# Mutating a helical minibinder against a bacterial DUF6265 protein

The starting design is an 81-residue helical minibinder that lays its fourth helix across the strands of its target, a bacterial DUF6265 domain-containing protein.

Target sequence: MKTFIIIAFILKGFVLTTNAYTQSEKELEPKLENITWISGNWKGEAFGGQTEENWSKPSGGSMMATFKLINDGSVTFYEIEVIREVNNTLVLQLKHFNNKLEGWETKDETVDFPLKRITKNKVEFEGMTFENISPNEMNVYVGVKHKDGTVETVKFNYKRDKCN

Starting binder sequence: LEKKKSKYSKKQLKKMAREVLDTIFDNSKYDPQEMFDSVKEIAQNFDSEKGDELFEKIERVDSSIMDMILMLVFLKRVLSL

Folding the sequences together gives this model.
Amino acid sequence: MKTFIIIAFILKGFVLTTNAYTQSEKELEPKLENITWISGNWKGEAFGGQTEENWSKPSGGSMMATFKLINDGSVTFYEIEVIREVNNTLVLQLKHFNNKLEGWETKDETVDFPLKRITKNKVEFEGMTFENISPNEMNVYVGVKHKDGTVETVKFNYKRDKCN
Amino acid sequence: LEKKKSKYSKKQLKKMAREVLDTIFDNSKYDPQEMFDSVKEIAQNFDSEKGDELFEKIERVDSSIMDMILMLVFLKRVLSL
């Protein structure tokens, strides 16, 4: 991060994640009360390792989370994430940290994902989408921009961790 | 594609990987290009096919965050030998 900080500025491409189907679902108001199904403790896999993501319930106009990637028995990196109610919409913001909690982004820098829309089972941010599959299963889709202008999707299939 | 013979022992590769991991976030010790060069040297000598795959991905993605994730995951794999 200290080496790369200033260049990692493009937070989002234009990614419309819908394609072969158009579901005309009722759009919900951009309020945290409409996305509470995200809260809880989740376990998945990505980047050849295990991922854990822990989301708080809404409080103080915010939901907060931690994320970690685990490879070969130890943490590779962490994230701290928030979803905030701001100016009659939502924004997801995050920062990355190494395994010694040293930040990748500078003090004033965040990685930001503005809200596009909320429906009953989907929260679409620009570059990141949460999909409610069932009470104990959630998908998170992250868009990775390529230099040729295309976007590759990284999928996190999360299972809810009991007893938390 | 022909598999390249390593210039380094497994122990040497692990030492190199630990050194990069210890300093990858310390701007006063590495410039960005030296870091990429070090990881590339390790990757080519650890497994040249996997090293080519790693850097093909790095060249394709437009994200310094993703570059960092890919390199960290790779370096940890070298340490797990």

Nothing here has been tested at the bench: the structures and all effects on binding are computed.

Along helix 4, the binder's I65, M66, M68, I69 and L72 cover a largely aromatic target surface that includes F47, F77, H96 and W104. Farther along, binder K76 hydrogen-bonds to the target around N71 and S74 to T76. Just before this helix, binder residues E59, R60 and D62 form backbone hydrogen bonds with target K145 and K147, while F25, from helix 1, rests against target N98 and W104.

Each trial mutates the parent, meaning the best design so far, and is compared with it.

## Trial 1: D62E+L72E

D62E+L72E is computed to be strongly unfavorable. In the parent, binder D62 lies along target K145, H146 and K147, and L72 sits against target T76 and W104. The variant cannot be placed reliably, so its contacts are unknown. Putting a carboxylate where leucine covers an indole ring is a plausible cost, though the two mutations are not separated.

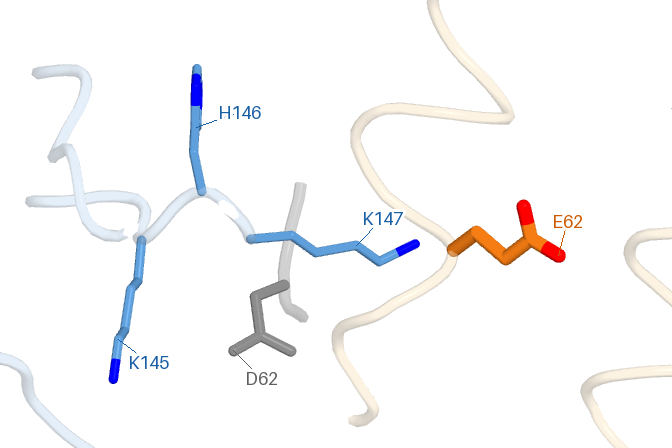
D62E beside target K145, H146 and K147, with the variant overlaid on the parent's pose, the old side chain gray, the new one orange and target residues blue. These views use one predicted model apiece and draw its polar contacts as dashes; the text goes by what most predictions agree on, which may be fewer bonds.

## Trial 2: I65L+K76L

With I65L+K76L, computed binding goes down sharply. Again, no trustworthy binding geometry emerges. I65L only changes the branching of a side chain that touches target H96. K76L removes the amine that bonds to the target's S74 and T76 side chains and to the backbone of N71, S74 and V75. Leucine cannot replace those bonds, which makes it the likelier culprit.

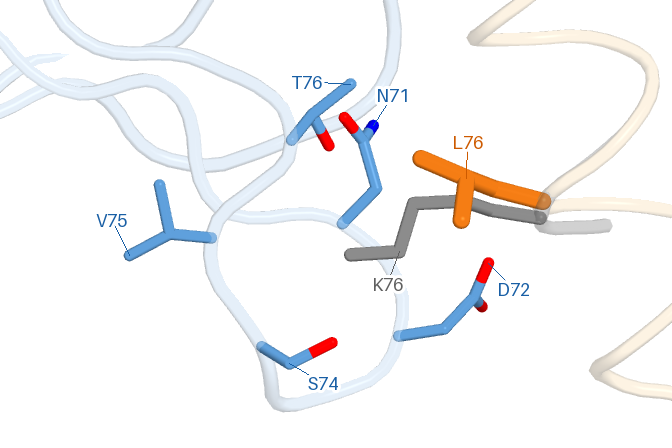
K76L, with the variant overlaid on the parent's pose, near target N71, D72, S74, V75 and T76.

## Trial 3: F36H+L72F

F36H+L72F ranks worse. Binder position 36, in helix 2, has no lasting target contact with either side chain. At position 72, phenylalanine keeps target W104 but gives up T76. Elsewhere, binder R60 loses target H146, while F25 and I65 pick up target E102 and V111. The ring may fit less well than leucine, although F36H could also disturb the binder's own fold.

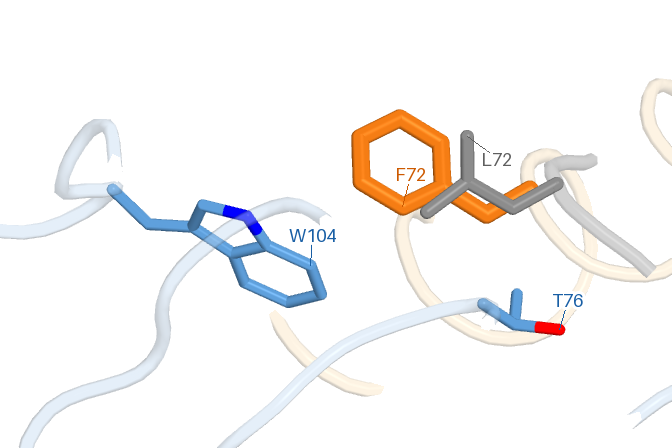
L72F next to target T76 and W104.

## Trial 4: I65E+L72Y

I65E+L72Y is predicted to impair binding severely. Binder E65 stays against target H96 and adds a hydrogen bond to it, but lies near the like charge of target E79. Y72 retains target T76 and W104 and bonds to the T76 backbone. The binder shifts, however, and its K76 loses its hydrogen bonds to target N71 and S74. The new polar contacts seem a poor trade for charge repulsion and a displaced lysine.

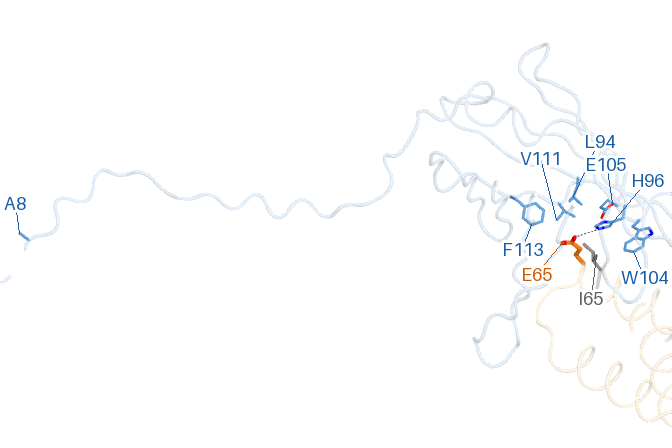
I65E among target residues including L94, H96, W104, E105 and V111.

## Trial 5: M66E+S80G

The calculation heavily disfavors M66E+S80G. Binder E66 still touches target F47 and V144, as the methionine does, but these nonpolar neighbors offer a carboxylate nothing in return for the water it sheds. G80 loses the serine's contact with target D72 and may loosen the end of helix 4. The charge at position 66 is the more obvious suspect, though neither mutation is tried alone.

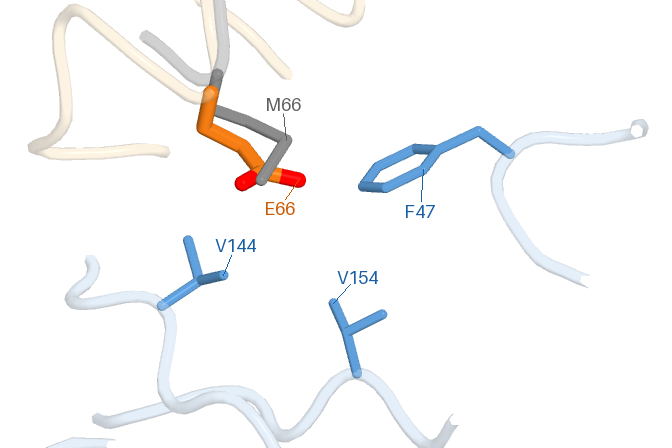
M66E with target F47, V144 and V154.

## Trial 6: R60H+L72Y

Computed binding goes down with R60H+L72Y. Binder H60 preserves the backbone bond to target K147 but no longer leans on H146. Y72 adds target N98 to its contacts with T76 and W104, and binder K76 loses its hydrogen bond to target T76. Gains elsewhere, including a salt bridge from binder D22 to target K100, do not compensate. Both tyrosine variants disturb K76, one helical turn away, which hints that the larger ring interferes with its placement.

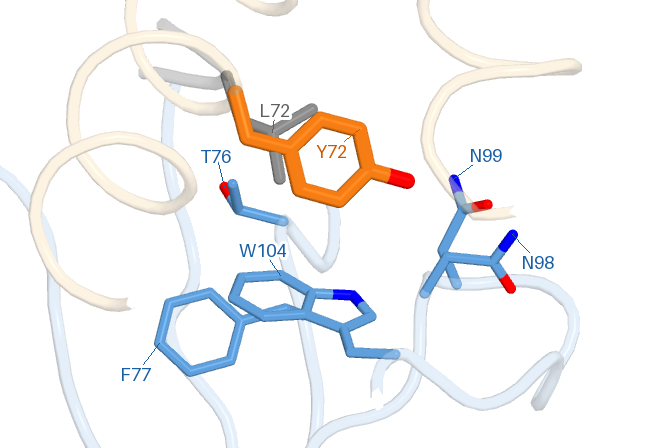
L72Y alongside target T76, F77, N98, N99 and W104.

## Trial 7: I65M+S80L

I65M+S80L is computed to be unfavorable. Binder M65 keeps target H96 and extends to W104, L80 still meets target D72, and the salt bridge between binder D22 and target K100 appears again. The contacts do not explain the decline. Methionine's flexibility or a leucine beside an aspartate could each carry a cost.

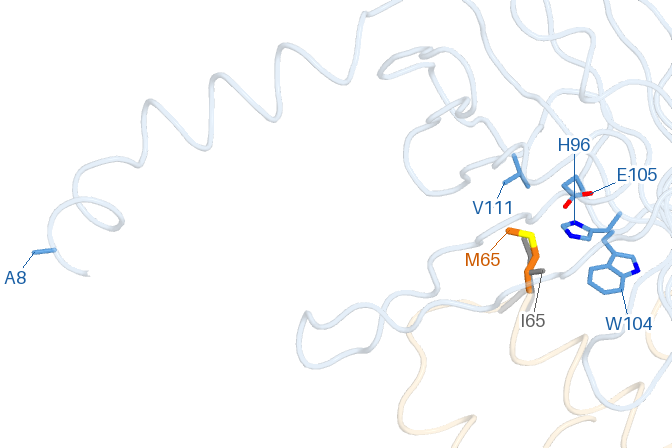
I65M near target residues including H96, W104, E105 and V111.

## Trial 8: I65P+I69T

I65P+I69T ranks far worse. Binder P65 still touches target H96, and the smaller T69 keeps target F47 and F77 but loses W104. The binder moves, and its S80 leaves target D72. Proline lacks a backbone NH and may distort the start of helix 4, while threonine brings a hydroxyl into an aromatic patch. Either could contribute.

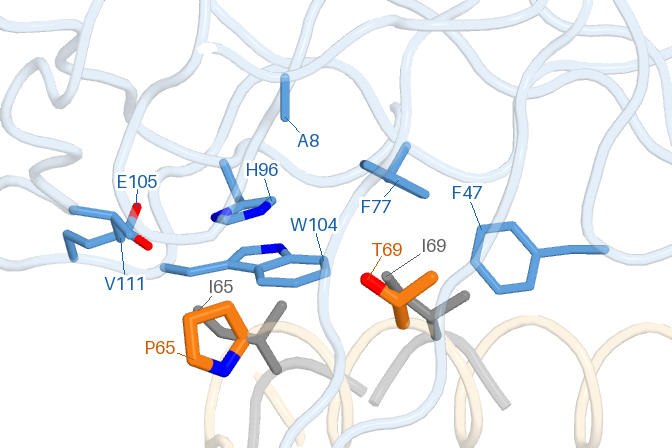
I69T and I65P with target residues including F47, F77, H96 and W104.

## Trial 9: K5G+M68R

K5G+M68R is predicted to improve binding. Binder position 5, in a loop, stays clear of the target, and R68 lies against target W104 as the methionine does. Arginine suits a tryptophan, offering both an aliphatic stem and a cation that can interact with the ring.

The neighborhood also rearranges. Binder F25 leaves target W104, touches N99 and gains a backbone hydrogen bond with N98, while binder N27 bonds to the backbone of target G103. M68R is the nearer cause, but it is not isolated. Both mutations carry forward into the new parent.

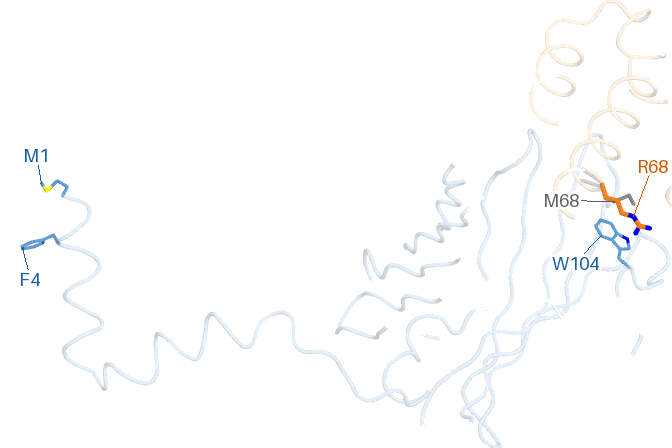
M68R with target M1, F4 and W104.

## Trial 10: R60K+D62E

R60K+D62E is disfavored by the calculation. Binder K60 retains the arginine's contacts with target H146 and K147. E62 keeps the backbone bond and contact with target K145 but loses H146 and K147, suggesting that the shorter aspartate fits this loop better. Binder L70 also slips off target F47, and K76 packs less against target T76, though N27 gains a hold on target W104. Since D62E allows a defined complex here, it probably does not account for trial 1 by itself.

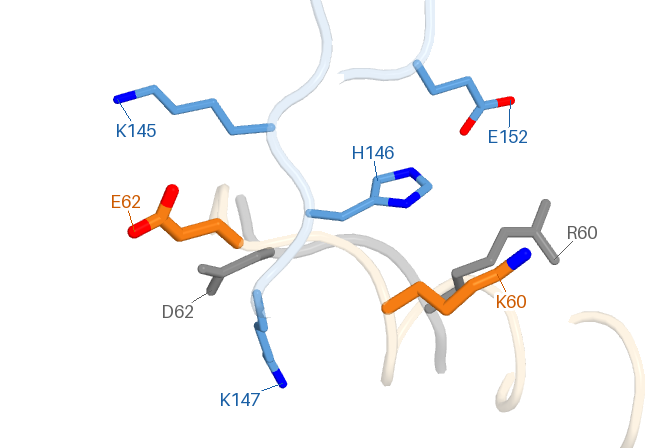
D62E and R60K beside target K145, H146, K147 and E152.

## Trial 11: F25N+D67L

F25N+D67L is favored by the calculation. Binder N25 keeps the backbone bond and contact with target N98, while giving up N99. With the phenyl ring already off target W104 in the parent, a small amide may suit this polar loop better. Position 67 makes no persistent target contact before or after, but leucine is a better helix former than aspartate and may steady helix 4, where I65 now reaches target V111. The credit cannot be divided, and both mutations join the parent.

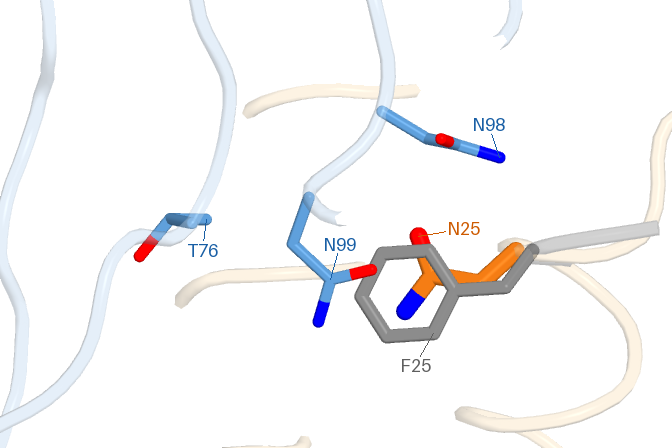
F25N near target T76, N98 and N99.

## Trial 12: E59I+L72F

E59I+L72F is predicted to impair binding. Binder I59 keeps the hydrogen bond to target K147, which uses the binder's backbone. F72 retains both target T76 and W104 this time, and binder N25 gains a bond to target N99. No lost contact explains the result. Still, every variant with a ring at position 72 has ranked below its parent, always with a second mutation present.

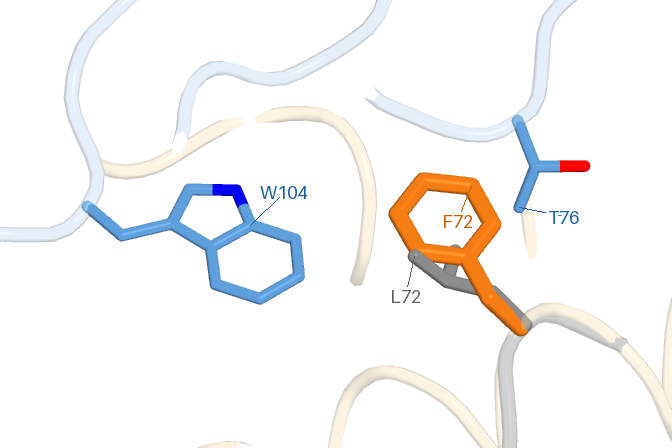
L72F against target T76 and W104.

## Trial 13: G51L+K57S

G51L+K57S leaves computed binding essentially unchanged. Both positions lie in binder helix 3, where neither G51 nor L51 engages the target. K57S removes the parent's salt bridge with target E152, so that pair seems to contribute little, unless G51L offsets its loss. The parent stays.

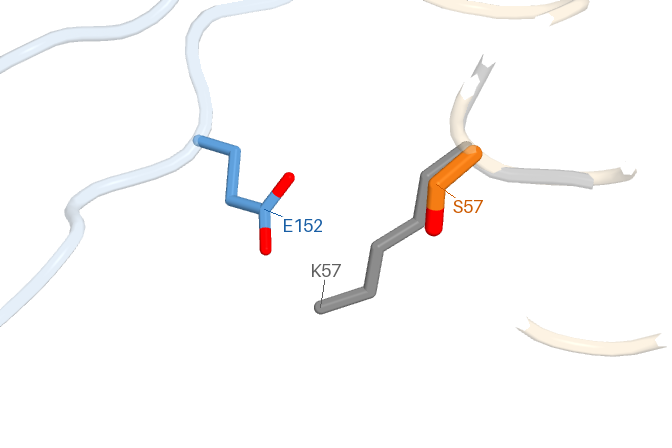
K57S opposite target E152.

## Trial 14: S48N+R77E

S48N+R77E ranks about level with the parent and is not kept. Binder loop position 48 has no regular target contact in either form. Binder R77 only grazes target D72, and E77 loses even that, so the charge reversal has little to disrupt. Binder D26 also comes near the like charge of target E102, with no evident net cost.

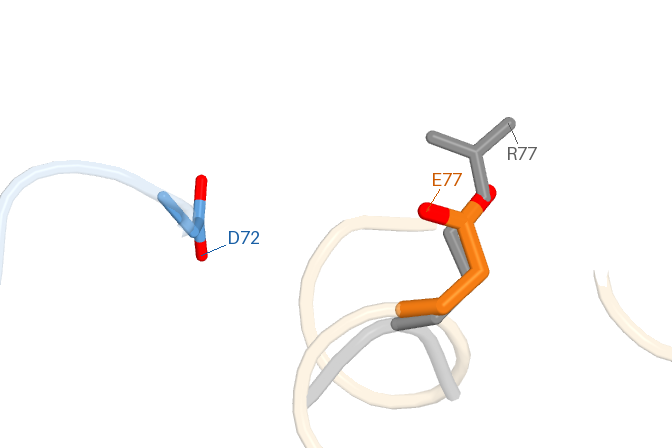
R77E near target D72.

## Trial 15: K57S+S64A

K57S+S64A is computed to be roughly neutral, and the parent is retained. Binder position 64, in helix 4, stays out of the interface as serine or alanine. The salt bridge to target E152 disappears again. Seeing the same result with a different partner mutation strengthens the inference that K57 is dispensable.

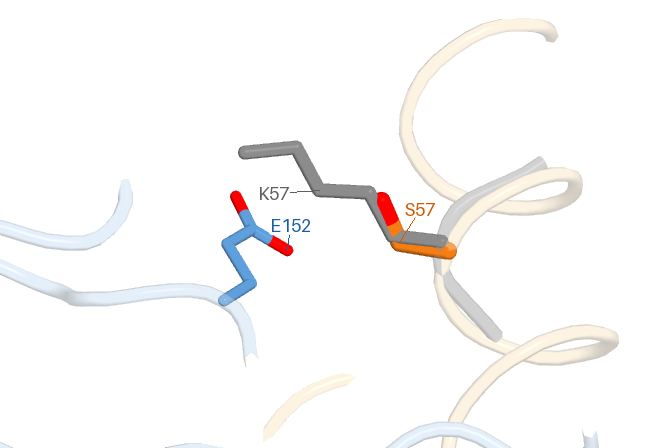
K57S with target E152.

## The final design: K5G+F25N+D67L+M68R

The best design overall comes from trial 11 and includes the mutations of trial 9. It ranks far better than the starting design, and its interface is predicted with confidence.

Final binder sequence: LEKKGSKYSKKQLKKMAREVLDTINDNSKYDPQEMFDSVKEIAQNFDSEKGDELFEKIERVDSSIMLRILMLVFLKRVLSL

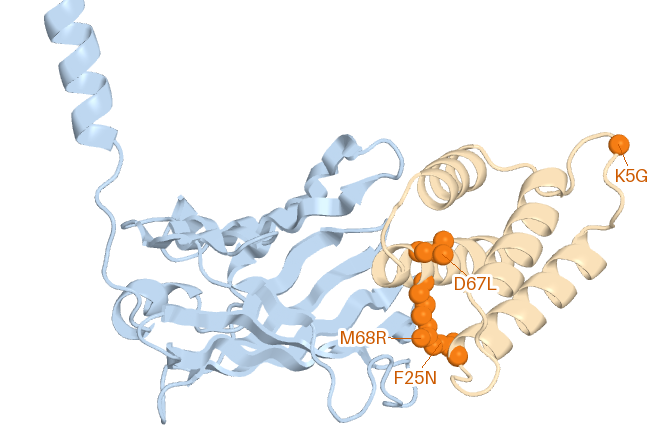
The whole final complex, with the target pale blue, the binder pale orange and side chains that differ from the start as orange spheres.

## What this target wants from a binder

The predictions favor a nonpolar face on helix 4, held between polar anchors. Binder I65 covers target H96 and V111, M66 covers F47 and V144, and I69 meets F47, F77 and W104, with L70 and V73 also on target F47. Leucine is preferred at binder position 72, against target T76 and W104.

At one end, the calculations favor keeping binder K76, whose amine bonds to target N71, S74 and T76. At the other, they favor R60 and D62, pairing backbones with target K147 and K145. The improved designs also place binder R68 on target W104 and bond positions 25 and 27 to the target's N98 and G103, with asparagine at 25 and leucine at 67 in the best one. Binder K57 and R77 appear to tolerate change.

Because mutations come in pairs, the cautions remain inferences. The predictions argue against acidic residues at binder positions 65, 66 and 72, aromatic rings at 72, proline at 65, a small polar residue at 69, and loss of the amine at 76. Even the nonpolar replacements of I65 appear only in variants that rank worse, so isoleucine is the safest choice there.